Scientist: A glycine sits in the middle of a helix on our target, leaving a gap among bulky hydrophobic side chains. The target is a PhoU domain-containing protein from Vulcanisaeta, and the design is a 93-residue minibinder.

Target: MCCKLSELSIVESIIDLGLNSADILREAAMAFINGDVEDAMEVLDRRVTMRSKSLEVIKSIYGSSLHVDVGGRLMMIVESIRRISEYSYDIAEITLDTYG

Starting design: KKKKKKKKKKKILAEYLIEAAEDLKEAFIKIADYFDNGDDEEEFKKIIKEIKKTIDEYIDNLGNVLDPDDPLAKALLKALNALKELLEELLKN

Predicted starting complex, target first:
């Protein structure tokens, strides 16, 4: 029972991370389409918070009593989410270089 | 004029990326619904597979028409591939 509550908290954190990465990606792509330098800068401003949240989720996985197979699967998901956000920042930087 | 043609192709790719991002957001909303409501795991995986198929089509359609040395084209395609990899991880059990 306590293990399931711990798993639910980690899953909710991963869902939140994924929703944030989707918003960041959409906003980066929209900033490029619109040539909107201010929106591109706002995307980049989110890097610190997103990286901090990702680290906290990773720490939660390591600190849990999850079986190593489950923990490894969750780590792969978090890494993919992180990469989505990092490529979004690349798009935003290119937007600044193109329109700034 | 030359930049305008290149911007049109990049704009189309970015529009696909926006649609892929909206699909990703929908995927995570469905994951949350699955854990909150105990929805059918098979229905959840069906939705993820459909999104992944759509992303595969975006990658195939645009990978042939983009300059592979263009930094923006690289970043957009890398983002789509990362989305595909994430969806693949969600389908594993």
């Amino acid at each position: 029972m306590c293990c399931k509550l711990s798993e639910l908290s980690i899953v909710e954190s991963i869902i939140d991370l994924g929703l944030n990465s989707a918003d960041i990606l959409r906003e980066a792509a929209m900033a490029f389409i619109n040539g909107d330098v201010e929106d591109a800068m706002e995307v980049l401003d989110r890097r610190v918070t997103m990286r901090s949240k990702s680290l906290e989720v990773i720490k939660s996985i390591y600190g849990s009593s999850l079986h190593v197979d489950v923990g490894g699967r969750l780590m792969m998901i978090v890494e993919s989410i992180r990469r989505i956000s990092e490529y979004s920042y690349d798009i935003a930087e290119i937007t600044l270089d193109t329109y700034g | 004029k030359k930049k305008k043609k290149k911007k049109k192709k990049k704009k189309i790719l970015a529009e696909y990326l926006i649609e892929a991002a909206e699909d990703l957001k929908e995927a995570f909303i469905k994951i949350a619904d699955y854990f909150d409501n105990g929805d059918d795991e098979e229905e959840f995986k069906k939705i993820i597979k459909e999104i992944k198929k759509t992303i595969d089509e975006y990658i195939d359609n645009l990978g042939n028409v983009l300059d592979p040395d263009d930094p923006l084209a690289k970043a957009l395609l890398k983002a789509l591939n990362a989305l595909k990899e994430l969806l693949e991880e969600l389908l594993k059990n």

Colleague: The binder meets that surface with helices 1 and 3. Every structure and binding effect we discuss is computed, not measured.

Scientist: Binder L24, in helix 1, touches target A22. What does L24N do?

Colleague: It is expected to reduce affinity greatly, so L24 stays. Asparagine finds no lasting contact, probably because a short polar amide suits this nonpolar spot poorly.

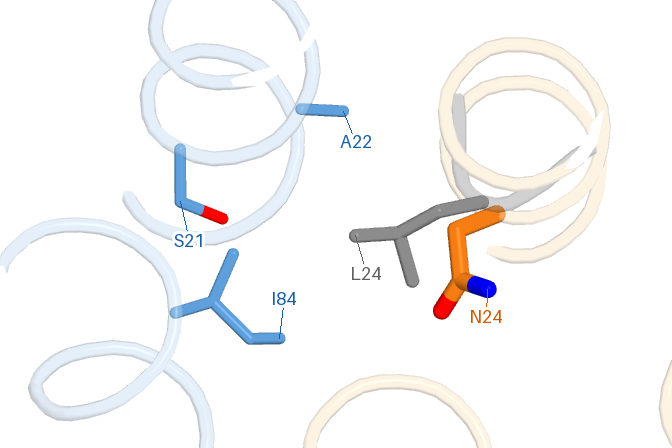
L24N near target S21, A22 and I84, with the old side chain gray, the new one orange and target residues blue. Throughout, dashed lines are the polar contacts of just the one model drawn; the text counts only contacts that most of the models share.

Scientist: Binder F28 covers that glycine, target G18, along with I15, L19 and I81. Binder A32 also meets I15. What about F28Q with A32G?

Colleague: That variant is predicted to bind much worse, with no reliable placement on the target. Glutamine may sacrifice hydrophobic packing and glycine may loosen the helix, but their effects can't be separated.

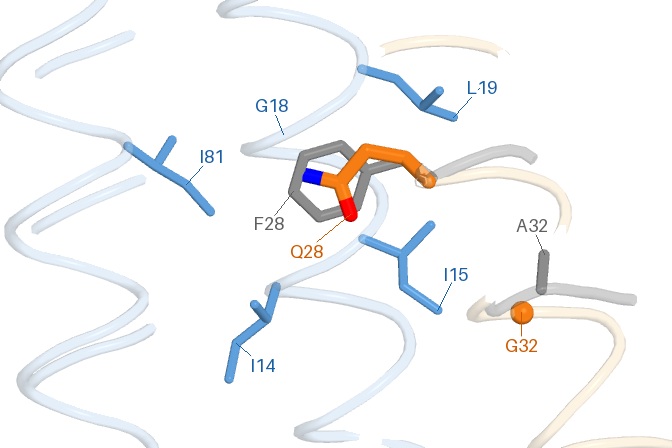
F28Q and A32G, with target I14, I15, G18, L19 and I81.

Scientist: And F28M alone, over the same patch?

Colleague: It is expected to enhance affinity, and this becomes the working design. Methionine keeps target I15, G18 and L19 but gives up I81. Its flexibility may let the helices settle differently: binder L24 gains target S21 and I84, although binder K25 loses its salt bridge to target D23.

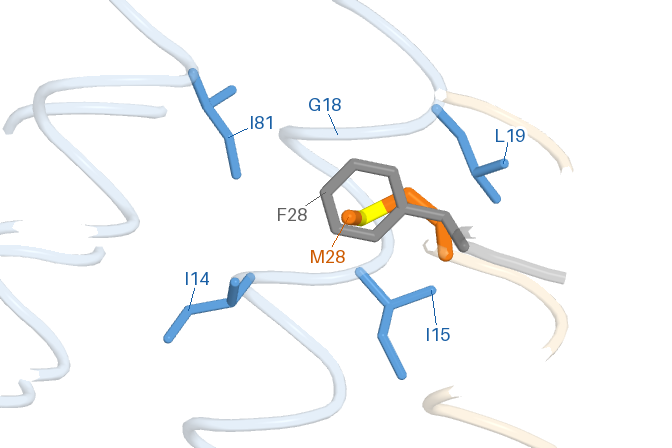
F28M, with target I14, I15, G18, L19 and I81.

Scientist: Binder A21 lies against target L25 and R26, and binder A82, in helix 3, against R83 and Y87. How do A21N and A82W fare together?

Colleague: The pair is predicted to be strongly deleterious. No convincing complex emerges, so crowding at either alanine's position is only a guess.

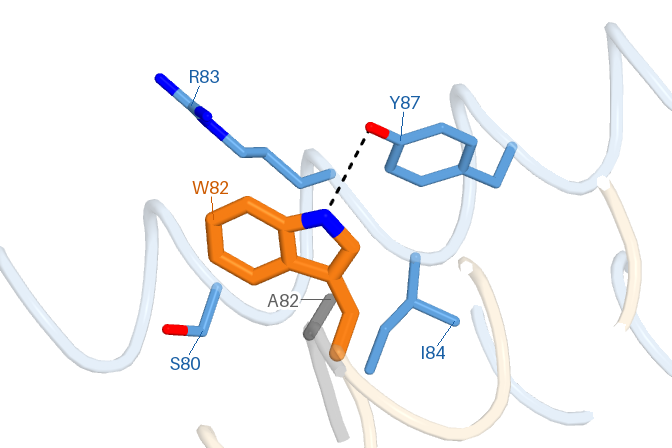
A82W, with target S80, R83, I84 and Y87.

Scientist: Binder L24 now touches target S21, A22 and I84, and the binder's terminal N93 has a backbone hydrogen bond with target R73. Suppose L24N comes with N93W?

Colleague: Together they are predicted to be neutral, so the working design stands. N24 again lacks a steady partner, while W93 lies across target V11, I14, I15, L74 and I77. That hydrophobic contact may offset losing the leucine, though no variant isolates the tryptophan.

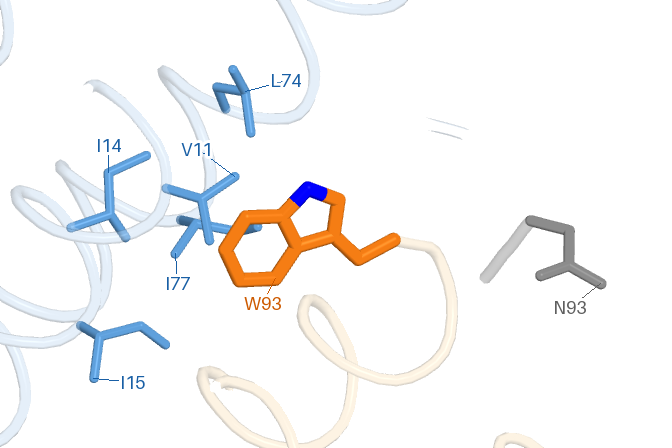
N93W, with the old binder laid onto the new pose beside target V11, I14, I15, L74 and I77.

Scientist: Binder M28 covers target I15, G18 and L19, and binder K78 rests on Y87. What about M28Y plus K78E?

Colleague: Expect a large reduction in affinity. E78 still meets target Y87, but Y28 loses I15, and binder L24 loses its contacts. A rigid ring with a polar tip may displace helix 1, though the charge reversal could also contribute.

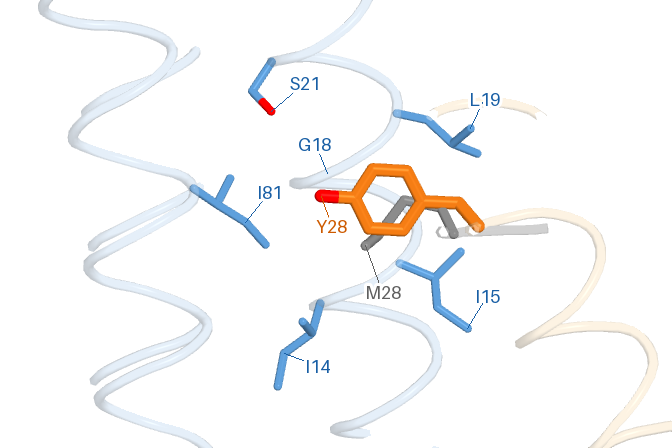
M28Y, with target I14, I15, G18, L19, S21 and I81.

Scientist: Binder K11 touches target I33, and binder E85 forms a salt bridge with target R83. What follows from K11E and E85S?

Colleague: The variant is predicted to bind worse. E11 has no lasting contact, and S85 only grazes target S80. Losing either the packing or the charge pair could explain it.

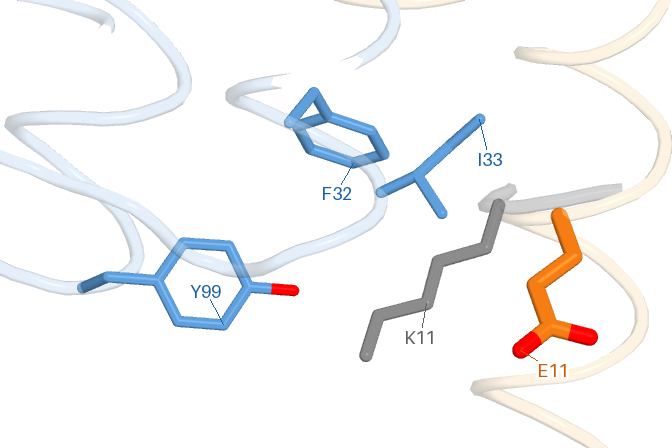
K11E, with target F32, I33 and Y99.

Scientist: Binder A79 and A82 both touch target Y87, and A82 also meets R83. What do A79T and A82D do?

Colleague: They are predicted to be beneficial, and both join F28M in the working design. T79 reaches target L25 and I84. D82 fits against target R83, I84 and Y87, forming a salt bridge with the arginine and a hydrogen bond with the tyrosine. Added packing and matched polar groups may both help, so the credit belongs to the pair.

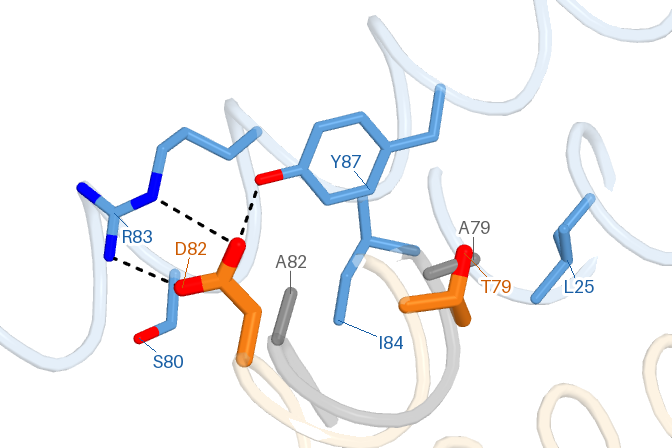
A79T and A82D, with target L25, S80, R83, I84 and Y87.

Scientist: Binder A21 now sits among target A22, L25 and R26. What about A21S?

Colleague: It is predicted to be harmless but no improvement, so alanine stays. Serine keeps the same neighbours, presumably because it is nearly as small.

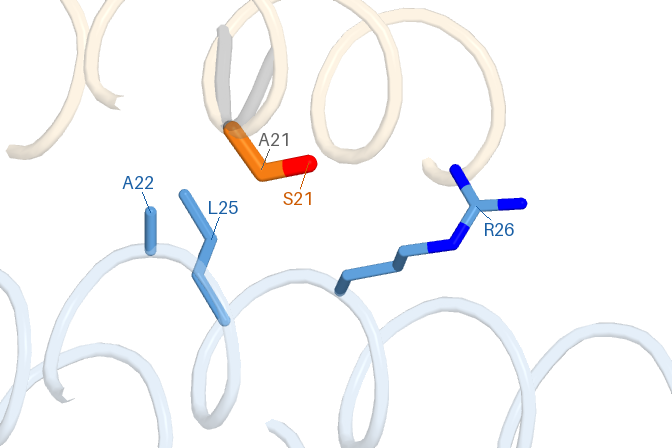
A21S, with target A22, L25 and R26.

Scientist: Binder L17 touches target I91, while binder N93 now just brushes R73. How about L17I with N93D?

Colleague: That combination is predicted to be very harmful. I17 shifts to target L25 and A29, D93 meets target M1, and binder A21 and L24 lose some packing. These contacts don't readily explain so large an effect.

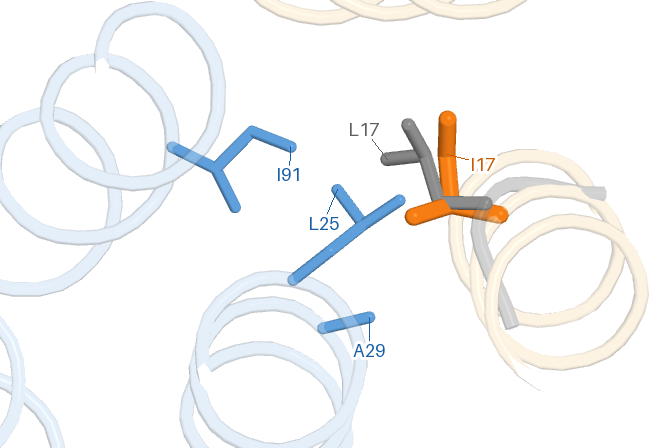
L17I, with target L25, A29 and I91.

Scientist: Binder M28 covers the patch around target G18, and binder L86 contacts target I77, S80 and I81. What happens with M28Q and L86M?

Colleague: They are expected to reduce affinity sharply, and the binder's position becomes uncertain. As in the earlier glutamine variant, an amide may suit that hydrophobic patch poorly, but each has a second change that could share the blame.

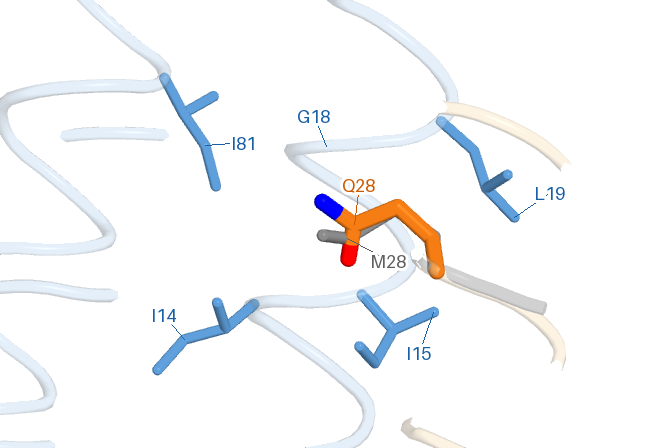
M28Q, with target I14, I15, G18, L19 and I81.

Scientist: Binder K92 has a backbone hydrogen bond with target R73. What does K92L do?

Colleague: It is predicted to be neutral and isn't kept. Leucine only skims R73, suggesting that this edge contact contributes little.

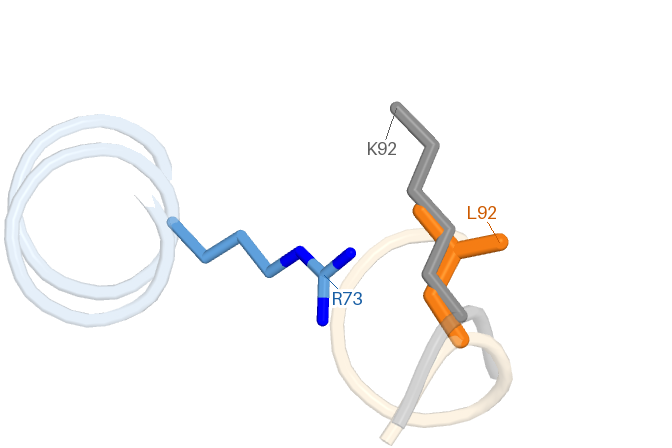
K92L, with target R73.

Scientist: And K78Y, where the binder's lysine leans on target Y87?

Colleague: The variant is predicted to bind about as well, and lysine stays. Tyrosine also rests on Y87, so a ring apparently offers no more than lysine's hydrocarbon stem.

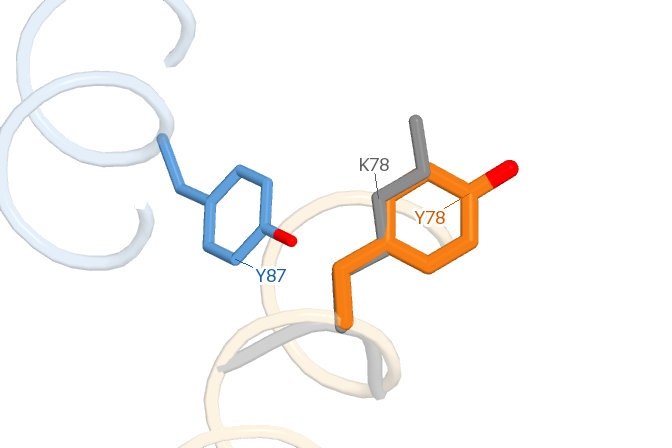
K78Y, with target Y87.

Scientist: Binder K8 has no regular partner, and binder I18 touches target A29 and M30. What about K8R with I18L?

Colleague: Affinity is expected to hold roughly steady, and neither is adopted. R8 remains unengaged. L18 adds target R26 and I33 while binder A21 loses target A22, perhaps an even trade.

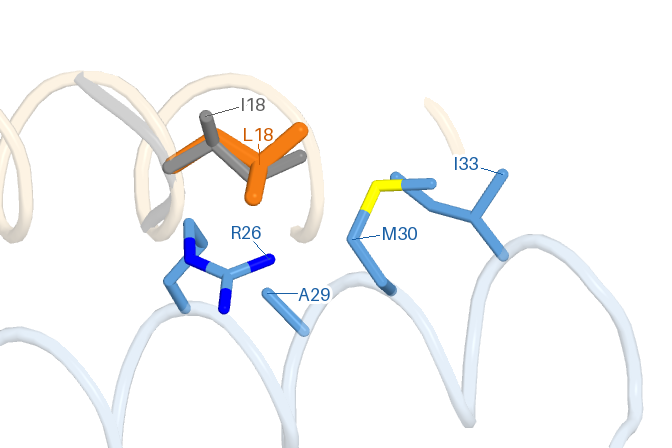
I18L, with target R26, A29, M30 and I33.

Scientist: Binder E22 makes only glancing contact with target R26. How does E22D compare?

Colleague: It is predicted to be neutral, so E22 remains. Aspartate forms a salt bridge with R26, but competition from water may limit its value, and binder A21 again loses target A22.

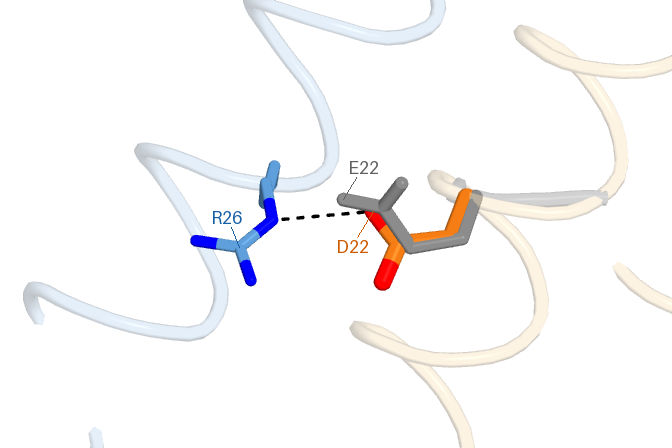
E22D, with target R26.

Scientist: Take binder A21, against target A22, L25 and R26, and binder N93, near R73. What about A21F with N93Q?

Colleague: This variant is predicted to bind far worse and has no dependable bound arrangement. Phenylalanine is plausibly too large where alanine and serine fit, though N93Q may contribute.

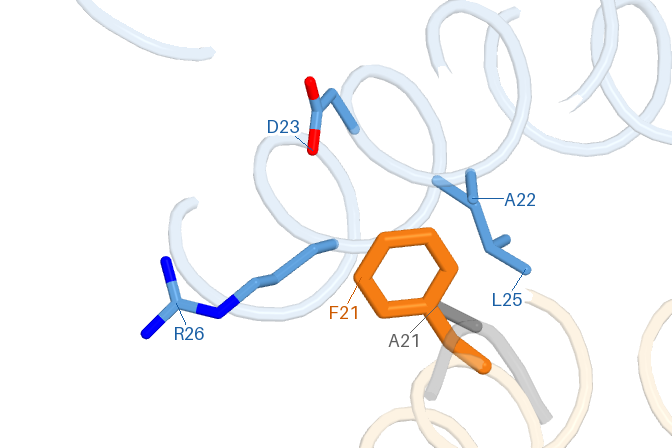
A21F, with target A22, D23, L25 and R26.

Scientist: Binder L17 meets target I91, and binder E89 lies along M76 and I77. What if L17I comes with E89V?

Colleague: The pair is predicted to be harmless, without enough gain to keep. I17 retains target I91 and adds L25 and A29. V89 touches target R73, M76 and I77, while binder K92 loses its hydrogen bond. Isoleucine can evidently be accommodated, which casts suspicion on N93D in the earlier pairing, unless valine compensates here.

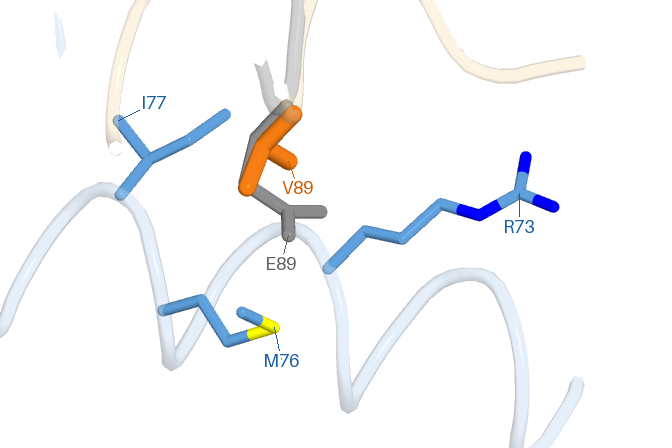
E89V, with target R73, M76 and I77.

Scientist: Which design comes out best overall?

Colleague: The one carrying F28M, A79T and A82D. It is predicted to bind far better than the start, with a confidently modelled interface.

Final design: KKKKKKKKKKKILAEYLIEAAEDLKEAMIKIADYFDNGDDEEEFKKIIKEIKKTIDEYIDNLGNVLDPDDPLAKALLKTLNDLKELLEELLKN

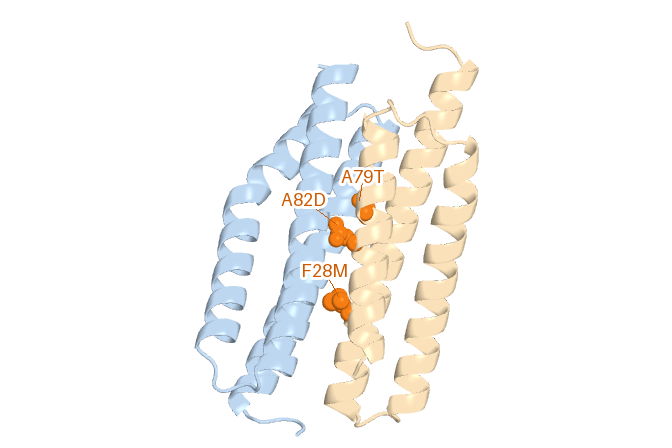
The final complex, with the target pale blue, the binder pale orange, and the side chains from F28M, A79T and A82D as orange spheres.

Scientist: So what does this target want from a binder?

Colleague: The predictions favor a hydrophobic centre with matched polar partners beside it. On binder helix 1, that means methionine at 28 over target G18, leucine at 24 against target A22 and I84, and a small residue at 21. On helix 3, they favor T79 together with D82, which engages target R83 and Y87. Binder E85 also pairs with R83, and L86 covers target I77 and I81.

They argue against asparagine at 24 on its own. From paired changes only, they also caution against glutamine or tyrosine at 28, larger residues at 21, tryptophan at 82, aspartate at 93, and losing the contacts of K11 and E85 together. Binder positions 22, 78 and 92 tolerate the single changes described, and an added contact need not improve predicted affinity.